# Nanobody mutations against a TusA family sulfurtransferase

The target, a sulfurtransferase TusA family protein from a Tissierellia bacterium: MMEVDVRGLSCPEPVMQVAAAIRSGAEEIVVLLSEAHSVANVKNYAIEHGYRVREATKGFDYLLTLEK

The starting nanobody (VHH): QVQLQESGGGLVQAGGSLRLSCAASGNVSDILRVGWYRQAPGKERELVASISISGSTYYADSVKGRFTISRDNAKNTVYLQMNSLKPEDTAVYYCAALVLRGGIVDSGREEAWSYWGQGTQVTVSS

Predicted starting complex, target first:
């Protein structure tokens, strides 16, 4: 399982770091994000690579759970 | 700072059940995941189960179907319900908390966990 914190990072860094976690072959990835546009980009990337995505919030932050 | 306090360990016969509790205090809002490790005599610590702030769970293969991890957000407490216990489950059980500020970490690695409880002994007699 991989935990990825990309809060405060600008495009394209959030997707690049999630891509690295996906390349590791993790079955589950939890991503913490601070920007709505990063959520959309990471979600689209994860779906393209065979992951299901669950969304949640934590205060002003966003949480994505990526599952194969 | 986060402090973790385990409770609920003890002696039980094979086939029995125990429920472990891990109460968290301090900067609890920083916690991304809480996990239970165990260490049997002469063995390395192993991750048994974990639960994220999103509710996502992990179970080691050796405990799937027998152990259930859950959380009570109001009490900042994570529970490990252990059913159908076997002598092989005998170990010191440690609660651990993962706090991450930037970067990527594999929560399967012991080094990823920032805070640890003191441990609680679980002994399963045959």
């Amino acid at each position: 399982m991989m935990e990825v914190d990309v809060r405060g990072l600008s495009c394209p860094e959030p997707v690049m770091q999630v891509a690295a976690a996906i390349r590791s072959g993790a079955e589950e990835i939890v991503v913490l994000l601070s920007e709505a546009h990063s959520v959309a980009n990471v979600k689209n990337y994860a779906i393209e690579h065979g992951y299901r995505v669950r969304e949640a919030t934590k205060g002003f932050d966003y949480l994505l759970t990526l599952e194969k | 700072q986060v402090q973790l306090q385990e409770s609920g360990g003890g002696l039980v016969q094979a086939g029995g059940s125990l429920r472990l509790s891990c109460a968290a205090s301090g900067n609890v809002s920083d916690i991304l995941r809480v996990g239970w490790y165990r260490q049997a005599p002469g063995k390395e610590r192993e991750l048994v189960a974990s639960i994220s702030i999103s509710g996502s769970t992990y179970y080691a293969d050796s405990v799937k179907g027998r152990f259930t991890i859950s959380r009570d957000n109001a009490k900042n407490t994570v529970y490990l319900q252990m059913n159908s216990l076997k002598p092989e489950d005998t170990a010191v059980y440690y609660c651990a908390a993962l706090v991450l500020r930037g970067g990527i970490v594999d929560s399967g690695r012991e080094e990823a966990w920032s805070y640890w409880g003191q441990g609680t002994q679980v002994t399963v007699s045959s």

Numbering is sequential along each chain, with no antibody scheme. Structures and outcomes alike come from computer prediction, and none has been tested experimentally.

The site is mostly β-strand. The binder's CDR3 runs along target M1 to D5, pairing backbone to backbone. CDR1 reaches target M1, E3, E28 and K58, while CDR2 meets target M1, E28, K58, L63 and T65. Below, residues belong to the binder unless labelled as the target's.

## Design 1: G103V

G103V scores below the starting design, which is kept. G103 in CDR3 makes a backbone hydrogen bond with target D5, and with valine the complex is no longer reliably modelled. A branched side chain may not allow the backbone shape this pairing needs.

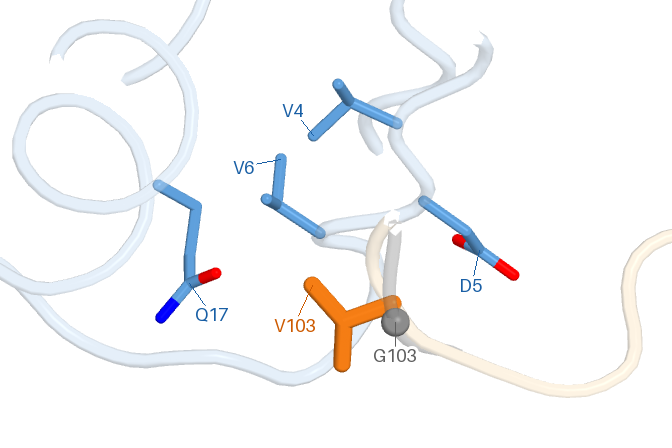
G103V beside target V4, D5, V6 and Q17, with the old side chain gray, the new one orange and target residues blue. Throughout, dashed lines are the polar contacts of just the one model drawn; only those that persist from model to model count as bonds in the text.

## Design 2: S29F, R101Y, G108S

S29F, R101Y and G108S together score above the start and are carried forward. In CDR1, F29 keeps serine's backbone hydrogen bond to target K58 and adds packing against target K58 and G59. The CDR3 positions, 101 and 108, stay at the fringe, while S56 gains a hydrogen bond to target R54. An aromatic ring suits lysine's long hydrocarbon stem, but no single mutation can take the credit.

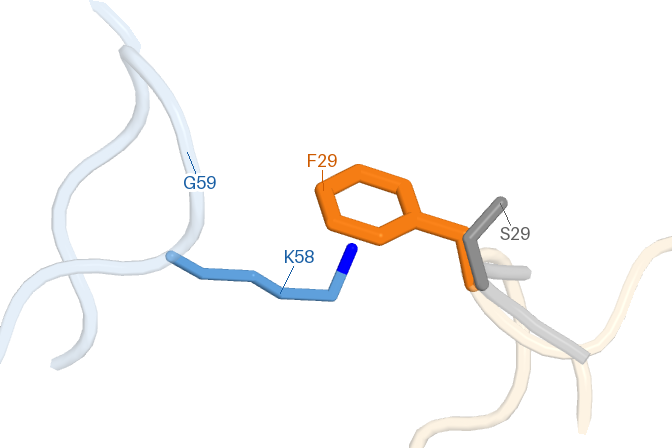
S29F with target K58 and G59.

## Design 3: S107A

S107A is expected to help, giving a new best design so far. This CDR3 residue gives up its hydroxyl's hydrogen bonds to target M1 and E3, keeps its backbone pairing with target M1, and now packs against that methionine. A small nonpolar contact appears to be worth more here than the hydroxyl.

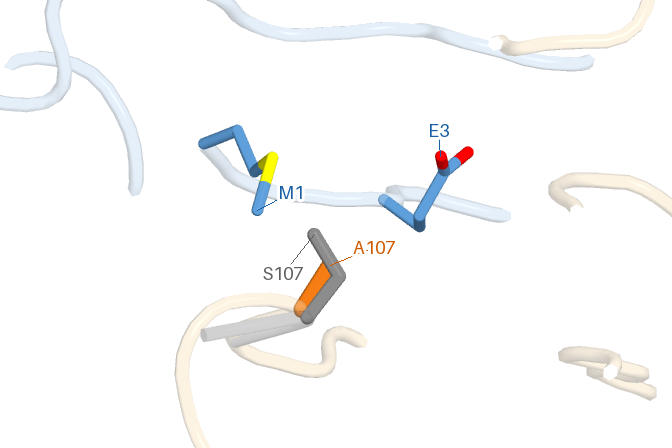
S107A with target M1 and E3.

## Design 4: G55V, D106P, A107L

G55V, D106P and A107L score far below the best design so far and are dropped. D106 and A107 had rested against target M2 and M1, while G55 in CDR2 had no lasting contact. The variant has no dependable placement, perhaps because proline distorts the paired backbone or leucine crowds it.

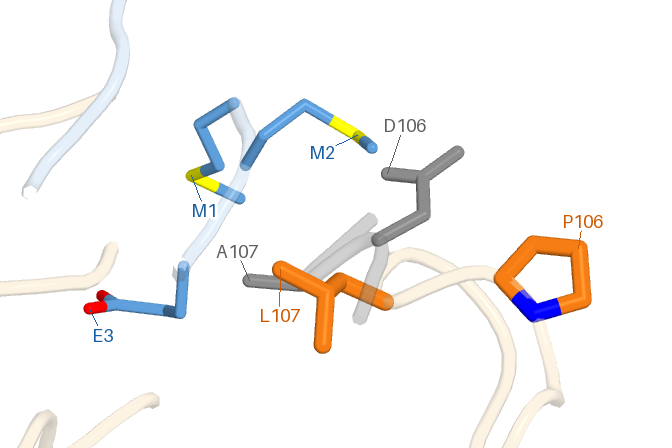
A107L and D106P laid onto the earlier design's pose, with target M1, M2 and E3.

## Design 5: Y101W, I104R

Y101W with I104R is inferior by the score and is not kept. W101 packs against target R7, which tyrosine only grazed. I104 in CDR3 had lain against target V4 and Q17, whereas arginine reaches target M2, V4 and A20 and hydrogen bonds to target Q17. Placing a charge on this largely nonpolar patch may cost more than the added contacts return.

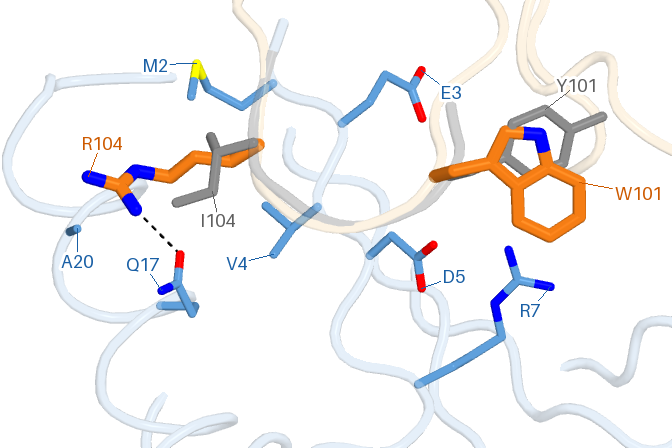
I104R and Y101W with target M2, E3, V4, D5, R7, Q17 and A20.

## Design 6: F29S, I104H

F29S with I104H is expected to hurt, so both are discarded. Position 29 keeps its backbone bond to target K58 but loses the packing. H104 contacts target M2 and V4 and hydrogen bonds to target Q17, while V105 stops packing against target E3. Either move toward a polar side chain could be responsible.

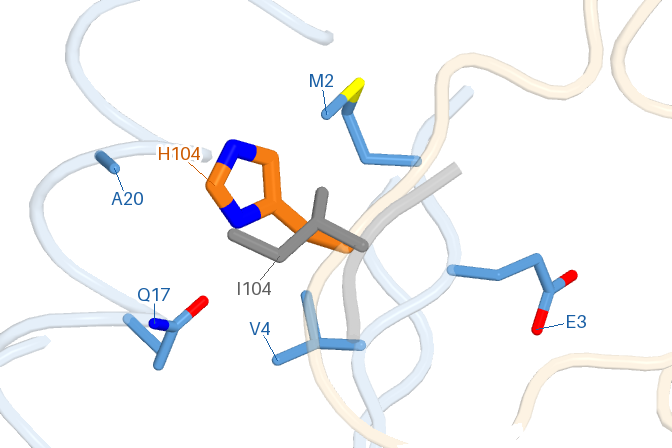
I104H with target M2, E3, V4, Q17 and A20.

## Design 7: I53L, L100R, G103D

I53L, L100R and G103D are far inferior by the score and are rejected. I53 had packed against target K58 and L63, and L100 across target E3, V4 and D5. The new complex is too uncertain to interpret. Losing the glycine paired with target D5 may be enough, as in design 1.

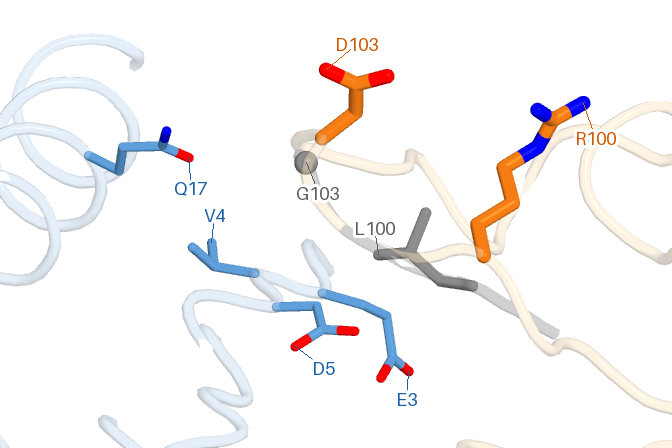
G103D and L100R with target E3, V4, D5 and Q17.

## Design 8: S56G

S56G is superior by the score and joins the best design so far. This CDR2 position loses its hydrogen bond to target E28, but S52 forms one instead, and binder L32 now packs against target E3 and L32. Glycine may let the neighbouring loops settle more favorably.

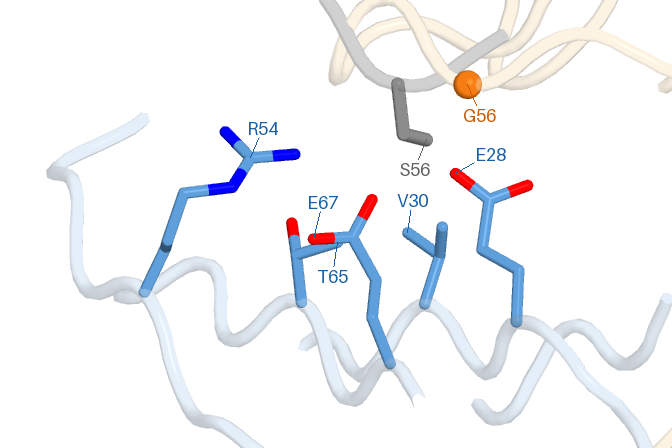
S56G with target E28, V30, R54, T65 and E67.

## Design 9: E111S

E111S scores about level with the best design so far and is not adopted. Neither side chain at this CDR3 position makes lasting contact with the target, which fits the result.

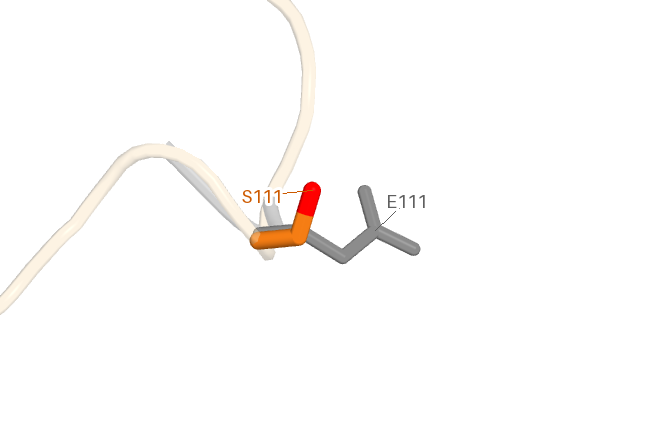
E111S, with no target residue close enough to draw.

## Design 10: Y58G, L100F, I104L

Y58G, L100F and I104L are expected to hurt greatly and are dropped. No trustworthy complex emerges. Glycine removes the CDR2 ring that lay against target M1, while the other mutations reshape side chains over target E3 to D5 and Q17. Lost packing and poor fit are both plausible causes.

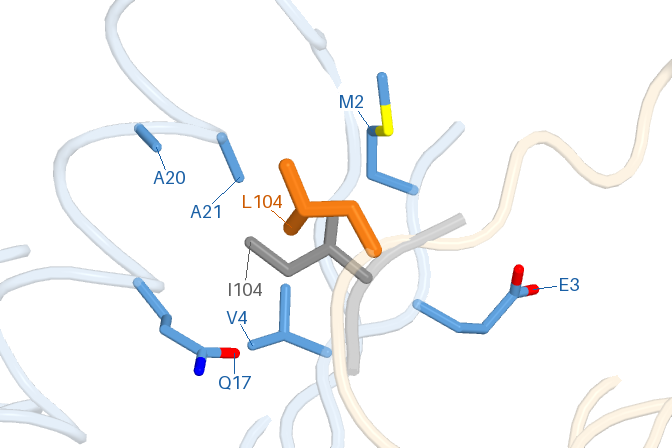
I104L with target M2, E3, V4, Q17, A20 and A21.

## Design 11: S54Y, Y58M

With S54Y and Y58M, the design scores far below the best so far and is set aside. S54 in CDR2 had hydrogen bonded to target T65 and, through backbone, to target R54, while Y58 lay against target M1. The new placement is unresolved, possibly because tyrosine is too large for serine's space.

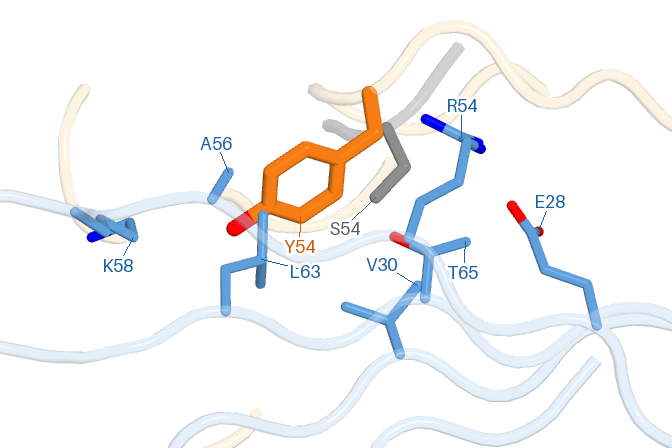
S54Y laid onto the earlier design's pose, with target E28, V30, R54, A56, K58, L63 and T65.

## Design 12: R33K, I104V

R33K with I104V is far inferior by the score, and neither is kept. R33 in CDR1 had packed against target M1 and formed salt bridges with target E3 and E28. Both mutations look conservative, yet the complex becomes uncertain. Lysine may fail to span the acids as arginine's broad head does, or valine may underfill the space by target V4 and Q17.

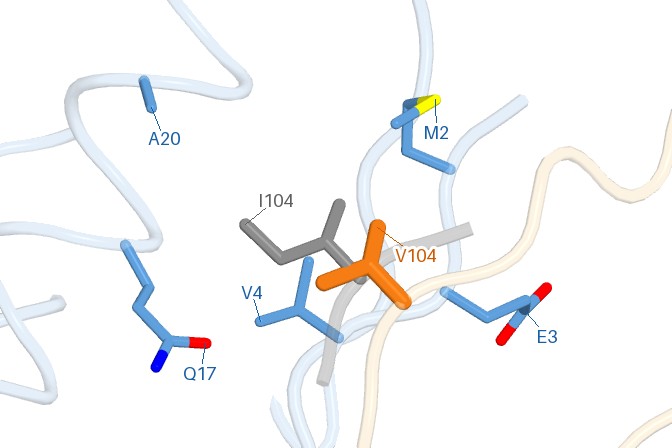
I104V with target M2, E3, V4, Q17 and A20.

## Design 13: V105Y, D106F, A107M

V105Y, D106F and A107M are expected to hurt severely and are discarded. The original stretch follows target E3, M2 and M1, with backbone pairing at either end. Enlarging it throughout leaves no credible arrangement, perhaps because the backbones are pushed apart.

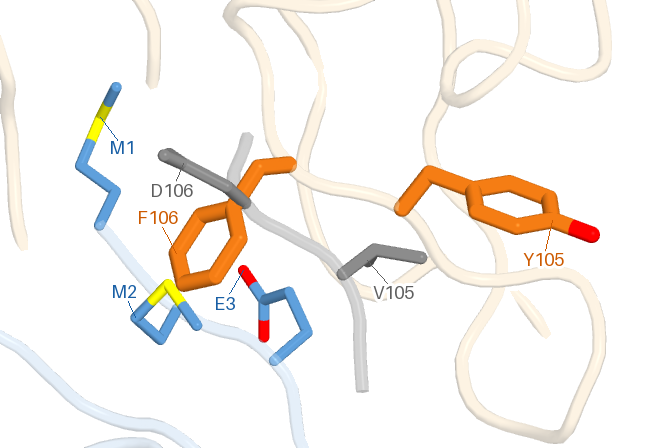
V105Y and D106F laid onto the earlier design's pose, with target M1, M2 and E3.

## Design 14: L32N, G55D

L32N and G55D score above the best design so far and are carried forward. In CDR1, N32 only brushes target E3 and L32, where leucine had packed. Position 55 has no regular contact before or after. The contacts do not explain this gain.

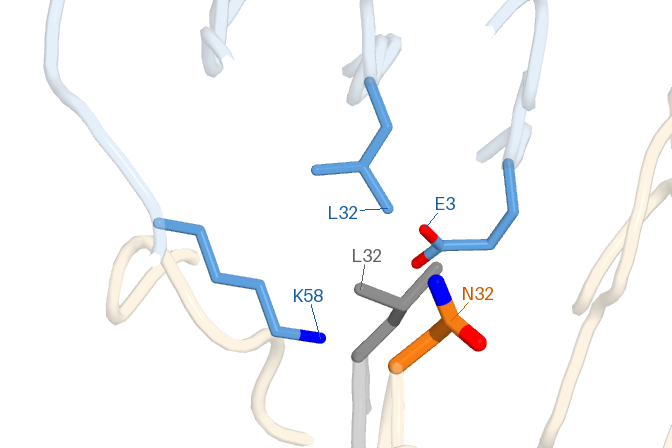
Binder L32N with target E3, L32 and K58.

## Design 15: S52Y, Y58F, G103H

S52Y, Y58F and G103H score far below the best design so far and are rejected. The old residues had engaged target E28, M1 and D5 respectively, and their replacements cannot be placed reliably. Losing G103 is again a suspect, as is bulk at position 52.

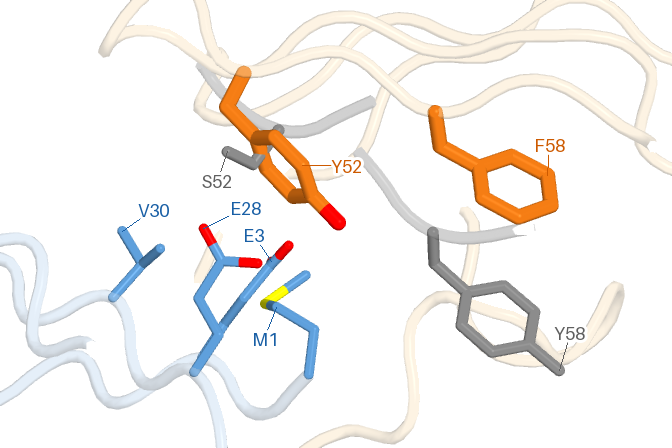
S52Y and Y58F with target M1, E3, E28 and V30.

## Design 16: V34T, S114N

V34T and S114N leave the score essentially unchanged and are not retained. These CDR1 and CDR3 positions lack sustained target contact in either form.

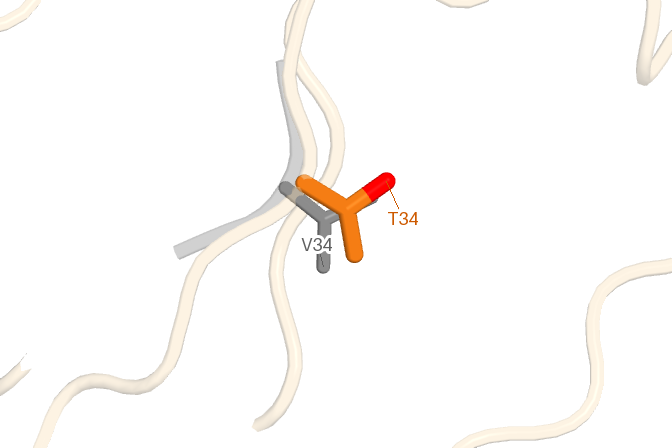
V34T, with no target residue near enough to show.

## Design 17: I31R, S54W, G102Y

I31R, S54W and G102Y are far inferior by the score and are dropped. I31 had only skimmed target K58, but S54 sat against target T65 and G102 made a backbone hydrogen bond to target D5. The variant has no well-defined complex. As in design 11, a large ring at position 54 may not fit.

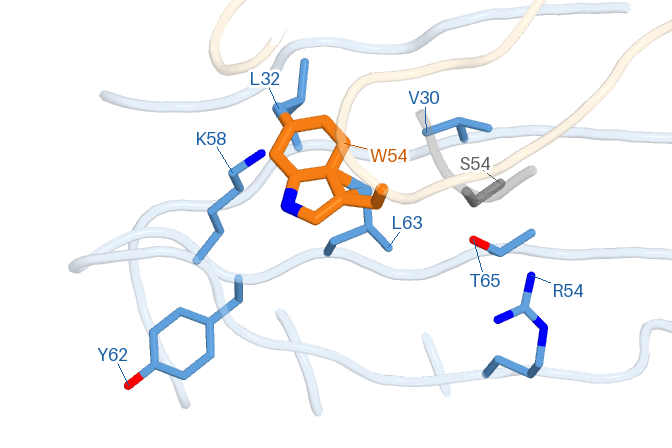
S54W with target V30, L32, R54, K58, Y62, L63 and T65.

## Design 18: N32Q, S108R

N32Q with S108R is expected to hurt, so the best design so far stands. Q32 restores packing against target L32, while R108, like serine, hardly reaches target M1. The contacts offer no clear cause, though closer packing at position 32 again accompanies the lower score.

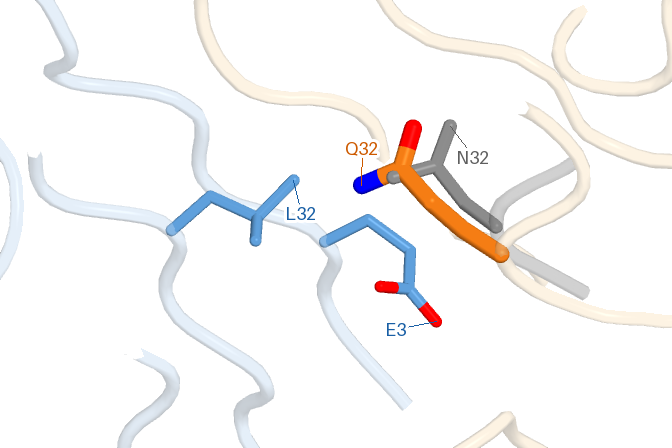
N32Q with target E3 and L32.

## Design 19: R33E

R33E scores far below the best design so far and is rejected. Glutamate puts a negative charge where arginine bridged target E3 and E28, and no reliable complex is predicted. Lost salt bridges and repulsion between acids are the likely reasons.

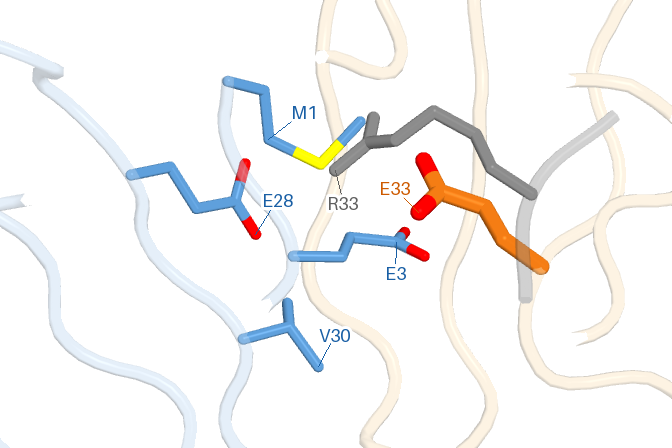
R33E with target M1, E3, E28 and V30.

## The final design

Design 14 is the best overall, scoring far above the start with a confidently predicted interface. It carries S29F, L32N, G55D, S56G, R101Y, S107A and G108S.

Its sequence: QVQLQESGGGLVQAGGSLRLSCAASGNVFDINRVGWYRQAPGKERELVASISISDGTYYADSVKGRFTISRDNAKNTVYLQMNSLKPEDTAVYYCAALVLYGGIVDASREEAWSYWGQGTQVTVSS

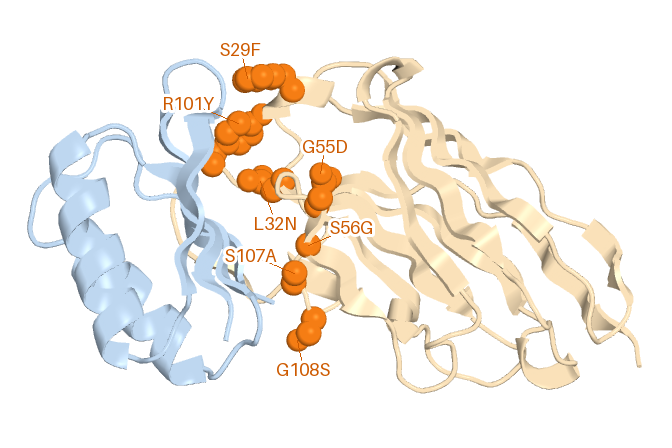
The final complex, with the target pale blue, the binder pale orange and side chains that differ from the start as orange spheres.

## What this target wants

The predictions favor a CDR3 that pairs its backbone with target M1, E3 and D5, using glycine at 103, valine at 105 and a small nonpolar alanine at 107. Hydrophobic L100 and I104 cover the region around target V4, though neither is mutated alone.

In CDR1 they favor arginine at 33, bridging target E3 and E28, and probably an aromatic ring at 29 against target K58. In CDR2 they favor glycine at 56, with small hydroxyl-bearing residues at 52 and 54 for target E28 and T65. I53 supplies packing against target K58 and L63, and Y58 against target M1.

The clearest mutations to avoid are charge reversal at 33 and replacement of G103. Bulky residues at 52, 54 and 105 to 107, and polar ones at 104, also look unfavorable, but that evidence comes only from combined mutations.